Scientist: The binder covers a mostly helical face of its target, a SiaC family regulatory phosphoprotein domain-containing protein from unclassified Flavobacteriales. The surface is a hydrophobic patch bordered by charges.

The target is MMKKFELKGSQKEPKLVLDLRNGSIKILGRSTMVNPHDFYSSVLKLVDDYCKQPLKKSFLMIDLEYYNTLSVKYLLRITELISKINLKEGYEIKINWYFDAEEIGIAEDIKLISEIIQFKINAIEHEYEFA

The starting minibinder is SSTIQKVIELIVRLLGRQFIRQYPDSVDKAEVEKEAKEVADAFLSALRGGNDDDLDVDFDSDDSDEIKALKKAAKDLLKDFLSDPDFFDTFDDN

A model of the two together, with the target as the first chain:
Amino acid sequence: MMKKFELKGSQKEPKLVLDLRNGSIKILGRSTMVNPHDFYSSVLKLVDDYCKQPLKKSFLMIDLEYYNTLSVKYLLRITELISKINLKEGYEIKINWYFDAEEIGIAEDIKLISEIIQFKINAIEHEYEFA
Amino acid sequence: SSTIQKVIELIVRLLGRQFIRQYPDSVDKAEVEKEAKEVADAFLSALRGGNDDDLDVDFDSDDSDEIKALKKAAKDLLKDFLSDPDFFDTFDDN
Repeated sequence: MMKKFELKGSQKEPKLVLDLRNGSIKILGRSTMVNPHDFYSSVLKLVDDYCKQPLKKSFLMIDLEYYNTLSVKYLLRITELISKINLKEGYEIKINWYFDAEEIGIAEDIKLISEIIQFKINAIEHEYEFA
Repeated sequence: SSTIQKVIELIVRLLGRQFIRQYPDSVDKAEVEKEAKEVADAFLSALRGGNDDDLDVDFDSDDSDEIKALKKAAKDLLKDFLSDPDFFDTFDDN
């Protein structure tokens, strides 16, 4: 069983960090791929596999400096899929989505996504990138 | 409102912001929002009629090149989001 998995990311692809030892999944950087399908299909498979036997406490962190509109299709799918962990008795998932105040409307996007998936996403404003 | 309406609202908001950022001196925010909503309403009407292949993109001959690009992008994104059976079935399970 893989304990930790990482995709390095690039200028257009996010960095993915999946740590099965502590139940954390992190999607970081920028998501500006013209065709995000291959990247996010891999992420969705990893998340789906994790959700079959999750740890009792799980965490999803999203911290994207920028995301294009097509990436949001996959971010909706990922957040909806992992939120179902909270339906299992004794299990918990927290979804934290970080944003810069300069990106107008991102907090409102997060609120709409939370309403769509019917699960709370914590919108966290940070002062600096990873500060 | 329904989950699909909220998805369409999200797509419209994201696309409008992207176009205003891309064309800050050439487009009026209110016009972008209006035209994107018009495409979203047409798409909702087509879904209620049961076939997204019937979605008309209504290009006014007086539309600027930027607004024509917006309407095409909105149509393409909405078609991709809402015609994908795996995506659509995921959000109808409420």

Colleague: Every complex here is a model, so structures and binding outcomes are predictions, not measurements. Substitutions are in the binder, and the residues they touch are the target's. Each step is compared with the parent, the best design so far.

Scientist: What about glutamate in place of both Arg21 and Asn94? Arg21 rests on Tyr66 and pairs with Glu103; Asn94 has no steady contact.

Colleague: Predicted binding is about the same, so the parent stays. Glu21 keeps Tyr66 but loses the salt bridge, which therefore seems dispensable.

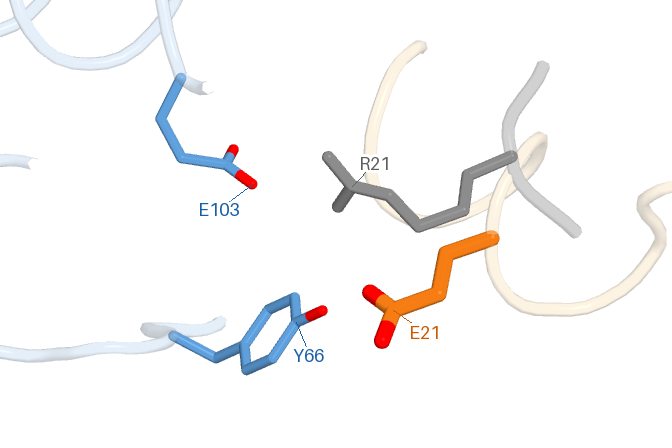
Glutamate in place of Arg21 near Tyr66 and Glu103, with old side chains gray, new ones orange and target residues blue. The close-ups each come from a single predicted structure, whose polar contacts are dashed; some don't hold up in repeat predictions, and the text doesn't count them.

Scientist: Next is arginine in place of Lys6, which lies against Ile116, and asparagine in place of Phe81, which lies against Lys73.

Colleague: That is a far poorer predicted binder, with no reliable placement on the target. Losing the ring against the lysine's hydrocarbon stem may matter, but the substitutions can't be separated.

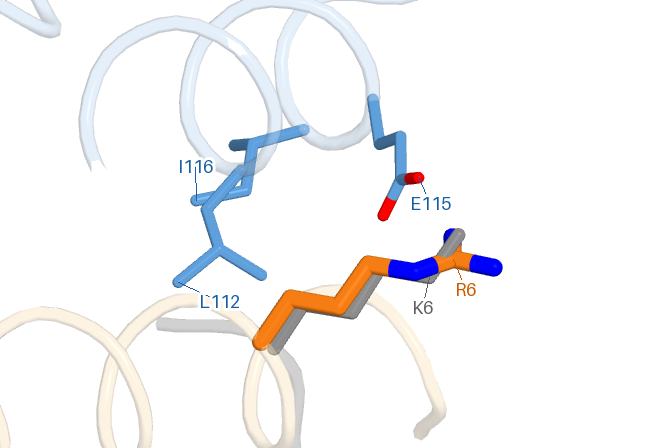
Arginine in place of Lys6, with target Leu112, Glu115 and Ile116.

Scientist: And tyrosine in place of Arg17, with isoleucine in place of Gln18? Arg17 pairs with Asp109, touches Gly105 and hydrogen-bonds to Ile104's backbone; Gln18 hydrogen-bonds to Thr69.

Colleague: The result is a poorer predicted binder, docked differently. Tyr17 meets Leu112, while Ile18 meets Tyr67, Thr69, Val72 and Asp109. The lost polar bonds may have held the helix in register.

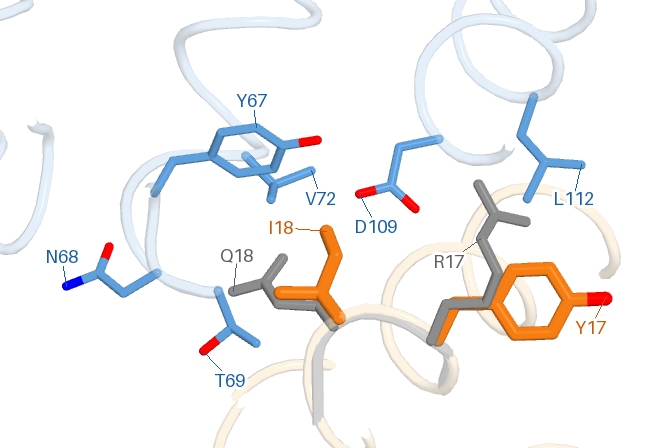
Tyrosine and isoleucine in place of Arg17 and Gln18, around target Thr69, Asp109 and Leu112.

Scientist: Binder Leu10 nestles among Val72, Leu76, Asp109, Leu112, Ile113 and Ile116, and binder Asp80 pairs with Lys73. What of proline in place of Leu10 and histidine in place of Asp80?

Colleague: They give a poorer predicted binder in another pose. Pro10 sits against Glu115 and Ile116, and His80 against target Arg77. Proline probably strains the helix and leaves the pocket underfilled.

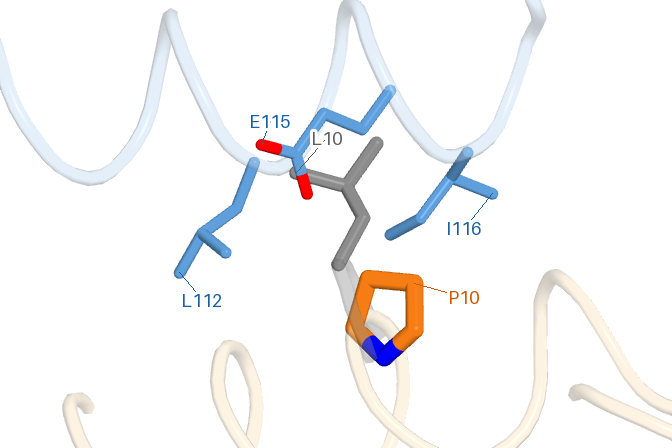
Proline in place of Leu10, with target Leu112, Glu115 and Ile116.

Scientist: Suppose tyrosine goes in place of Leu10 in that pocket, and glutamate in place of Thr90, which touches target Arg77 and Glu80.

Colleague: It is a much poorer predicted binder, and no trustworthy pose emerges. Tyrosine could crowd the pocket, and the glutamate could repel target Glu80.

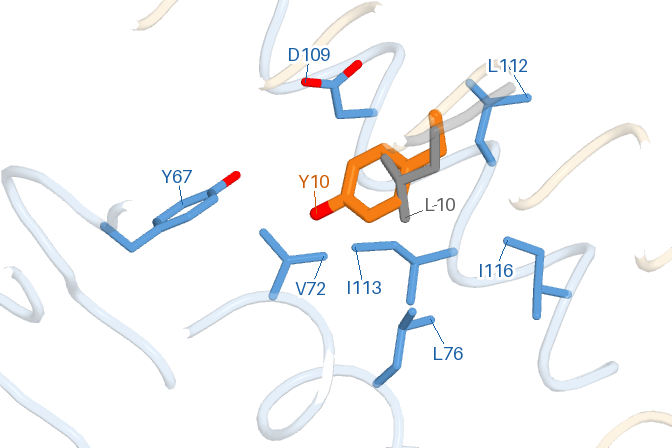
Tyrosine in place of Leu10, with target Val72, Leu76 and Ile113.

Scientist: How about histidine in place of the pocket's Leu10, and lysine in place of Arg17, Asp109's partner?

Colleague: This pair makes a far poorer predicted binder, with uncertain docking. Histidine brings polarity into greasy surroundings, and lysine keeps the charge but lacks arginine's range of hydrogen bonds. Either could contribute.

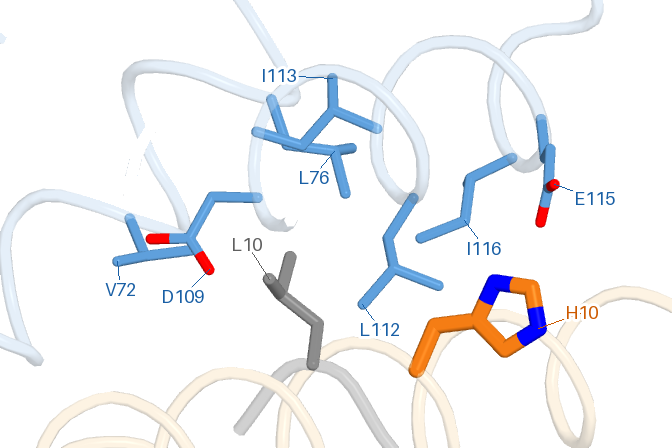
Histidine in place of Leu10, with target Val72, Leu76 and Ile116.

Scientist: Now isoleucine in place of Arg17, by Asp109, and arginine in place of Thr90, by target Arg77 and Glu80?

Colleague: A far poorer predicted binder results. Ile17 only grazes Asp109, and binder Leu14 loses Thr69. Arg90 pairs with Glu80 but approaches the target's positive Arg77 and Lys84, so repulsion may compound the loss of Arg17's salt bridge.

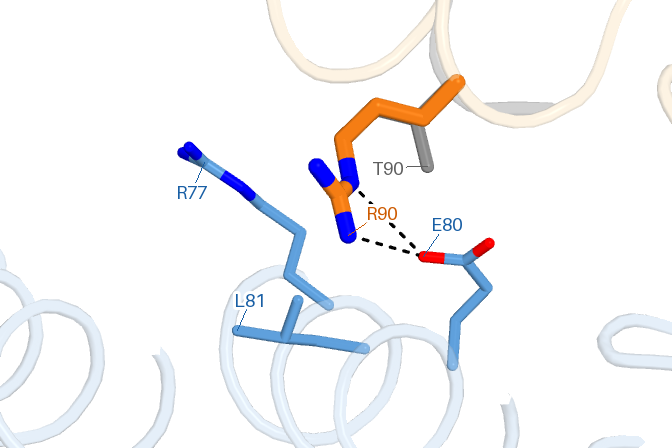
Arginine in place of Thr90, with target Arg77, Glu80 and Leu81.

Scientist: Take glutamate in place of Leu10, in the pocket, and glutamine in place of Leu77, which covers Thr69 and Leu70.

Colleague: The variant is a much poorer predicted binder, lacking a dependable pose. Burying a negative charge beside Asp109 would probably be costly, though glutamine also removes a hydrophobic contact.

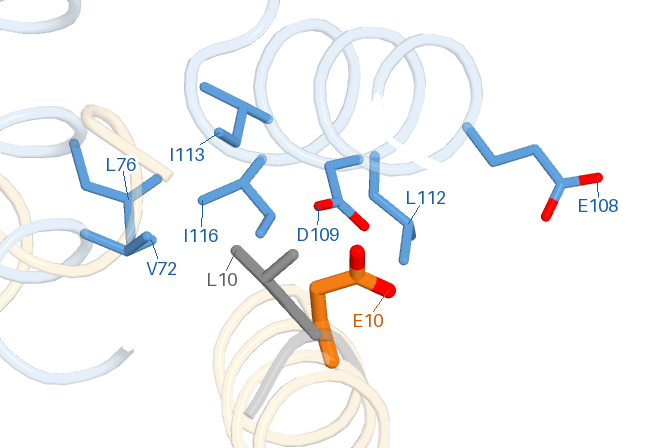
Glutamate in place of Leu10, with target Leu76, Asp109 and Ile113.

Scientist: What follows from aspartate in place of Glu9, which touches Leu112, and histidine in place of Leu77, over Thr69 and Leu70?

Colleague: It is a comparable predicted binder, and the parent is unchanged. The shorter Asp9 just brushes Leu112, His77 keeps leucine's contacts, and binder Phe81 gains Leu76. Both substituted positions seem to have some latitude.

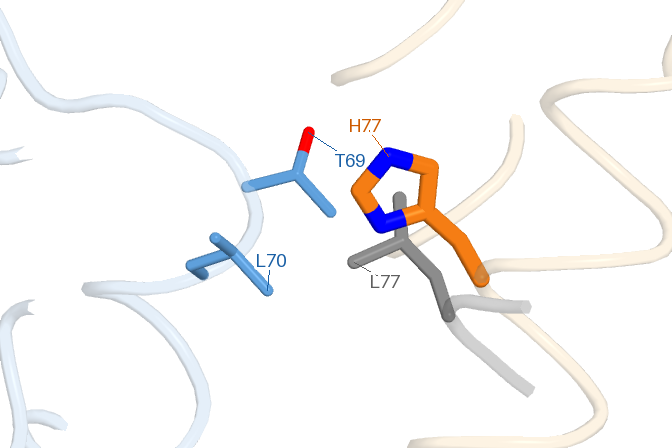
Histidine in place of Leu77, with target Thr69 and Leu70.

Scientist: Then leucine in place of Phe81 and tyrosine in place of Phe87? Both rings lie on Lys73, and Phe87 also on Leu76.

Colleague: Together they make a poorer predicted binder. Leu81 retains Lys73; Tyr87 hydrogen-bonds to its backbone and trades Leu76 for target Arg77. Binder Asp84 loses its Lys73 salt bridge and Phe91 loses Leu76, suggesting that this cluster loosens.

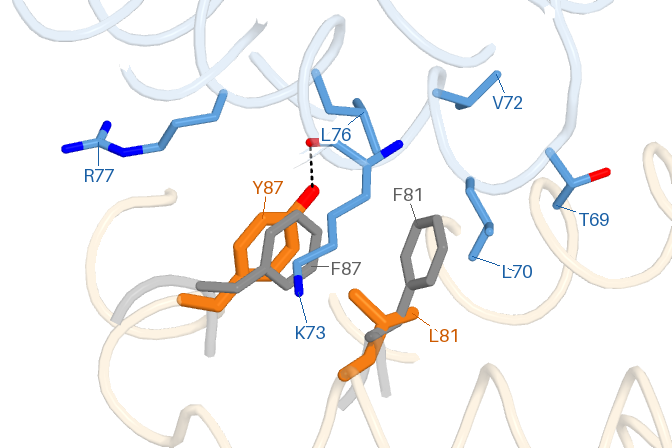
Leucine and tyrosine in place of Phe81 and Phe87, around target Lys73, Leu76 and Arg77.

Scientist: And leucine in place of Phe81, on Lys73, with methionine in place of Arg13, which pairs with Glu108 and Asp109?

Colleague: That design is a poorer predicted binder. Leu81 still touches Lys73, but Met13 finds no steady partner and binder Glu9 leaves Leu112. The acidic rim probably prefers a positive charge, although Leu81 may share the blame.

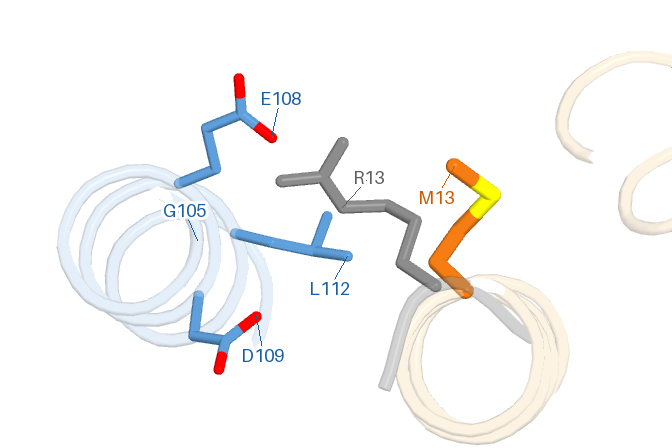
Methionine in place of Arg13, with target Glu108, Asp109 and Leu112.

Scientist: What about alanine in place of both Val7, which leans on Ile116, and Leu15, which skims Thr69?

Colleague: The trimmed design is a poorer predicted binder. Ala7 hardly reaches Ile116, Ala15 makes no lasting contact, and binder Phe91 loses Glu80 and Ile117. The larger side chains may support neighboring packing.

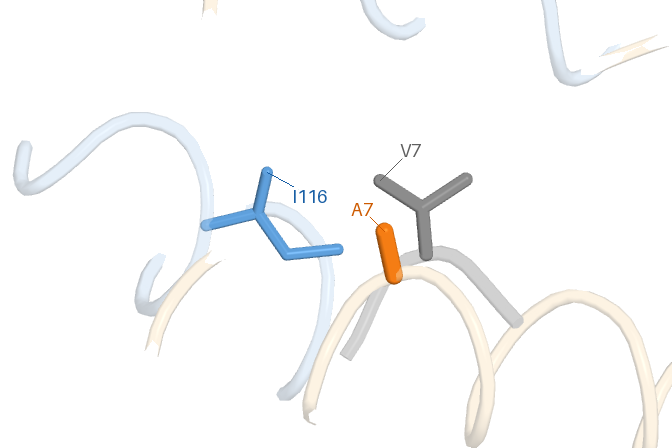
Alanine in place of Val7, with target Ile116.

Scientist: Consider glutamate in place of Arg17, opposite Asp109, and proline in place of Phe87, on Lys73 and Leu76.

Colleague: Here we get a far poorer predicted binder, with no credible pose. Glutamate would face a like charge, while proline removes a ring and may disturb its helix.

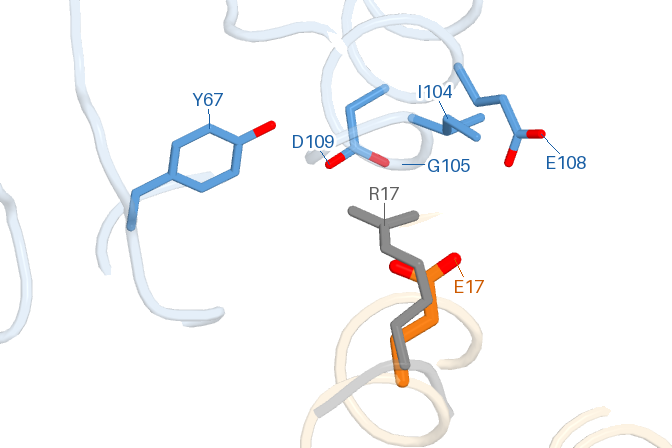
Glutamate in place of Arg17, with target Gly105, Glu108 and Asp109.

Scientist: Next comes isoleucine in place of Leu14, which touches Thr69 and Val72, and glycine in place of Ala40, away from the interface.

Colleague: This is a better predicted binder and becomes the parent. Ile14 keeps those contacts and adds Tyr67 and Asp109, while binder Gln18 gains a hydrogen bond to Thr69's backbone. Isoleucine's branching plausibly fits better, though Gly40, still without contacts, could act indirectly.

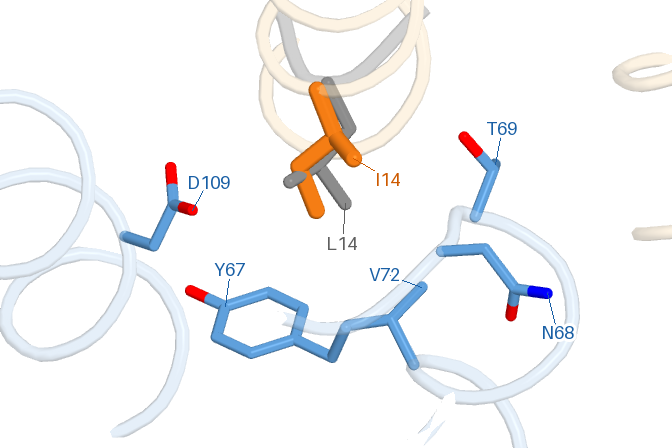
Isoleucine in place of Leu14, with target Tyr67, Thr69, Val72 and Asp109.

Scientist: On that parent, what of tyrosine in place of the pocket's Leu10, and valine in place of Phe91, which spans Leu76, Glu80, Ile116 and Ile117?

Colleague: They yield a far poorer predicted binder. Tyr10 keeps the pocket contacts and hydrogen-bonds to Tyr67, but Val91 has no steady contact. The missing ring is a plausible cause, though tyrosine may also fit awkwardly.

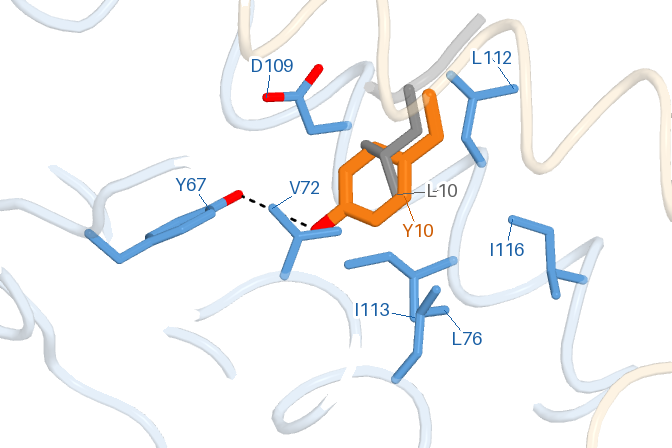
Tyrosine in place of Leu10, with target Tyr67, Val72 and Leu76.

Scientist: At those same contact sites, how do histidine in place of Leu10 and leucine in place of Phe91 fare?

Colleague: The design is a much poorer predicted binder, and its pose shifts. His10 moves toward the rim, touching Leu112 and Ile116 and hydrogen-bonding to Glu115, while Leu91 loses hold. Apparently neither fills the space left behind.

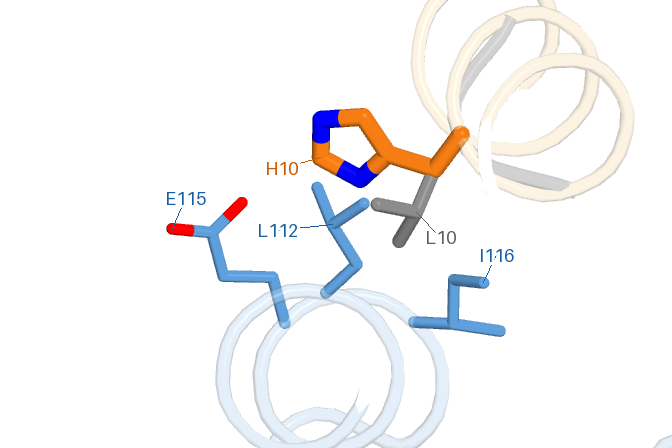
Histidine in place of Leu10, with target Leu112, Glu115 and Ile116.

Scientist: And alanine in place of Thr3, which grazes Ile116, with phenylalanine in place of Leu10 in the pocket?

Colleague: That makes a poorer predicted binder. Ala3 loses touch, and Phe10 keeps the pocket contacts except Leu76. Binder Ile14 also loses Tyr67, hinting that the ring's bulk displaces its neighbors.

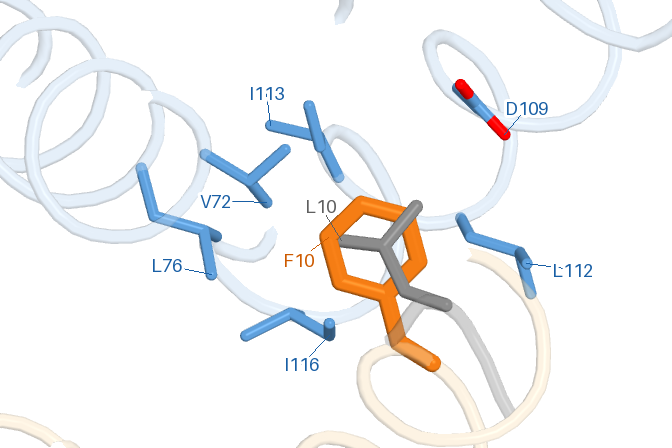
Phenylalanine in place of Leu10, with target Val72, Leu76 and Ile113.

Scientist: What about arginine in place of Thr3, at the edge of Ile116, and isoleucine in place of Leu77, which in this parent touches only Thr69?

Colleague: The outcome is a better predicted binder, and both substitutions are kept. Arg3 reaches Ile116 and Gln118, Ile77 covers Thr69 and Leu70, and binder Phe81 gains Leu70. Broader packing at either edge could explain it.

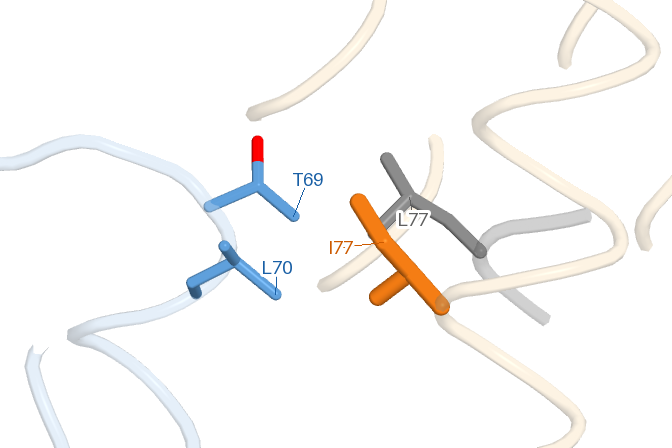
Isoleucine in place of Leu77, with target Thr69 and Leu70.

Scientist: Which design comes out best overall?

Colleague: That one, carrying Arg3, Ile14, Gly40 and Ile77. It is a far better predicted binder than the start, with a confidently modeled interface.

Its sequence is SSRIQKVIELIVRILGRQFIRQYPDSVDKAEVEKEAKEVGDAFLSALRGGNDDDLDVDFDSDDSDEIKALKKAAKDILKDFLSDPDFFDTFDDN

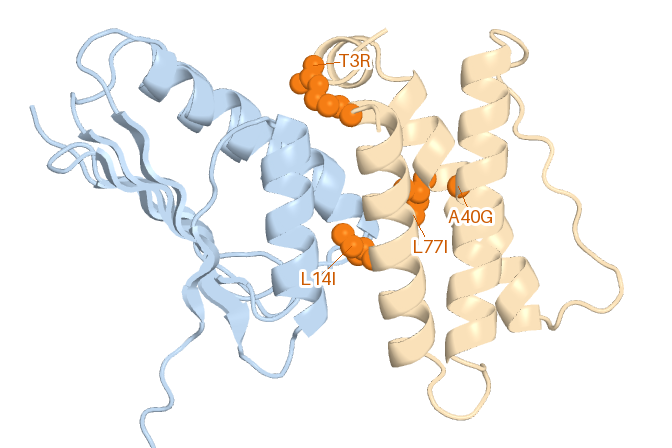
The final complex, with target pale blue, binder pale orange and substituted side chains as orange spheres.

Scientist: So what does this target want from a binder?

Colleague: Substitutions came in pairs, so individual roles are inferred. The predictions favor leucine at binder position 10 in the hydrophobic pocket, valine at 7 against Ile116, and phenylalanines at 81, 87 and 91 over Lys73, Leu76 and Ile117. They favor arginines at 13 and 17 facing the acidic rim, and glutamine at 18 bonding to Thr69. Isoleucines at 14 and 77 and a long side chain at 3 appear to extend the packing, while 9 and 21 look tolerant.

They disfavor rings, charge or proline at 10, smaller side chains at 81 or 91, loss of either rim arginine, and charges at 90, where the target presents both signs.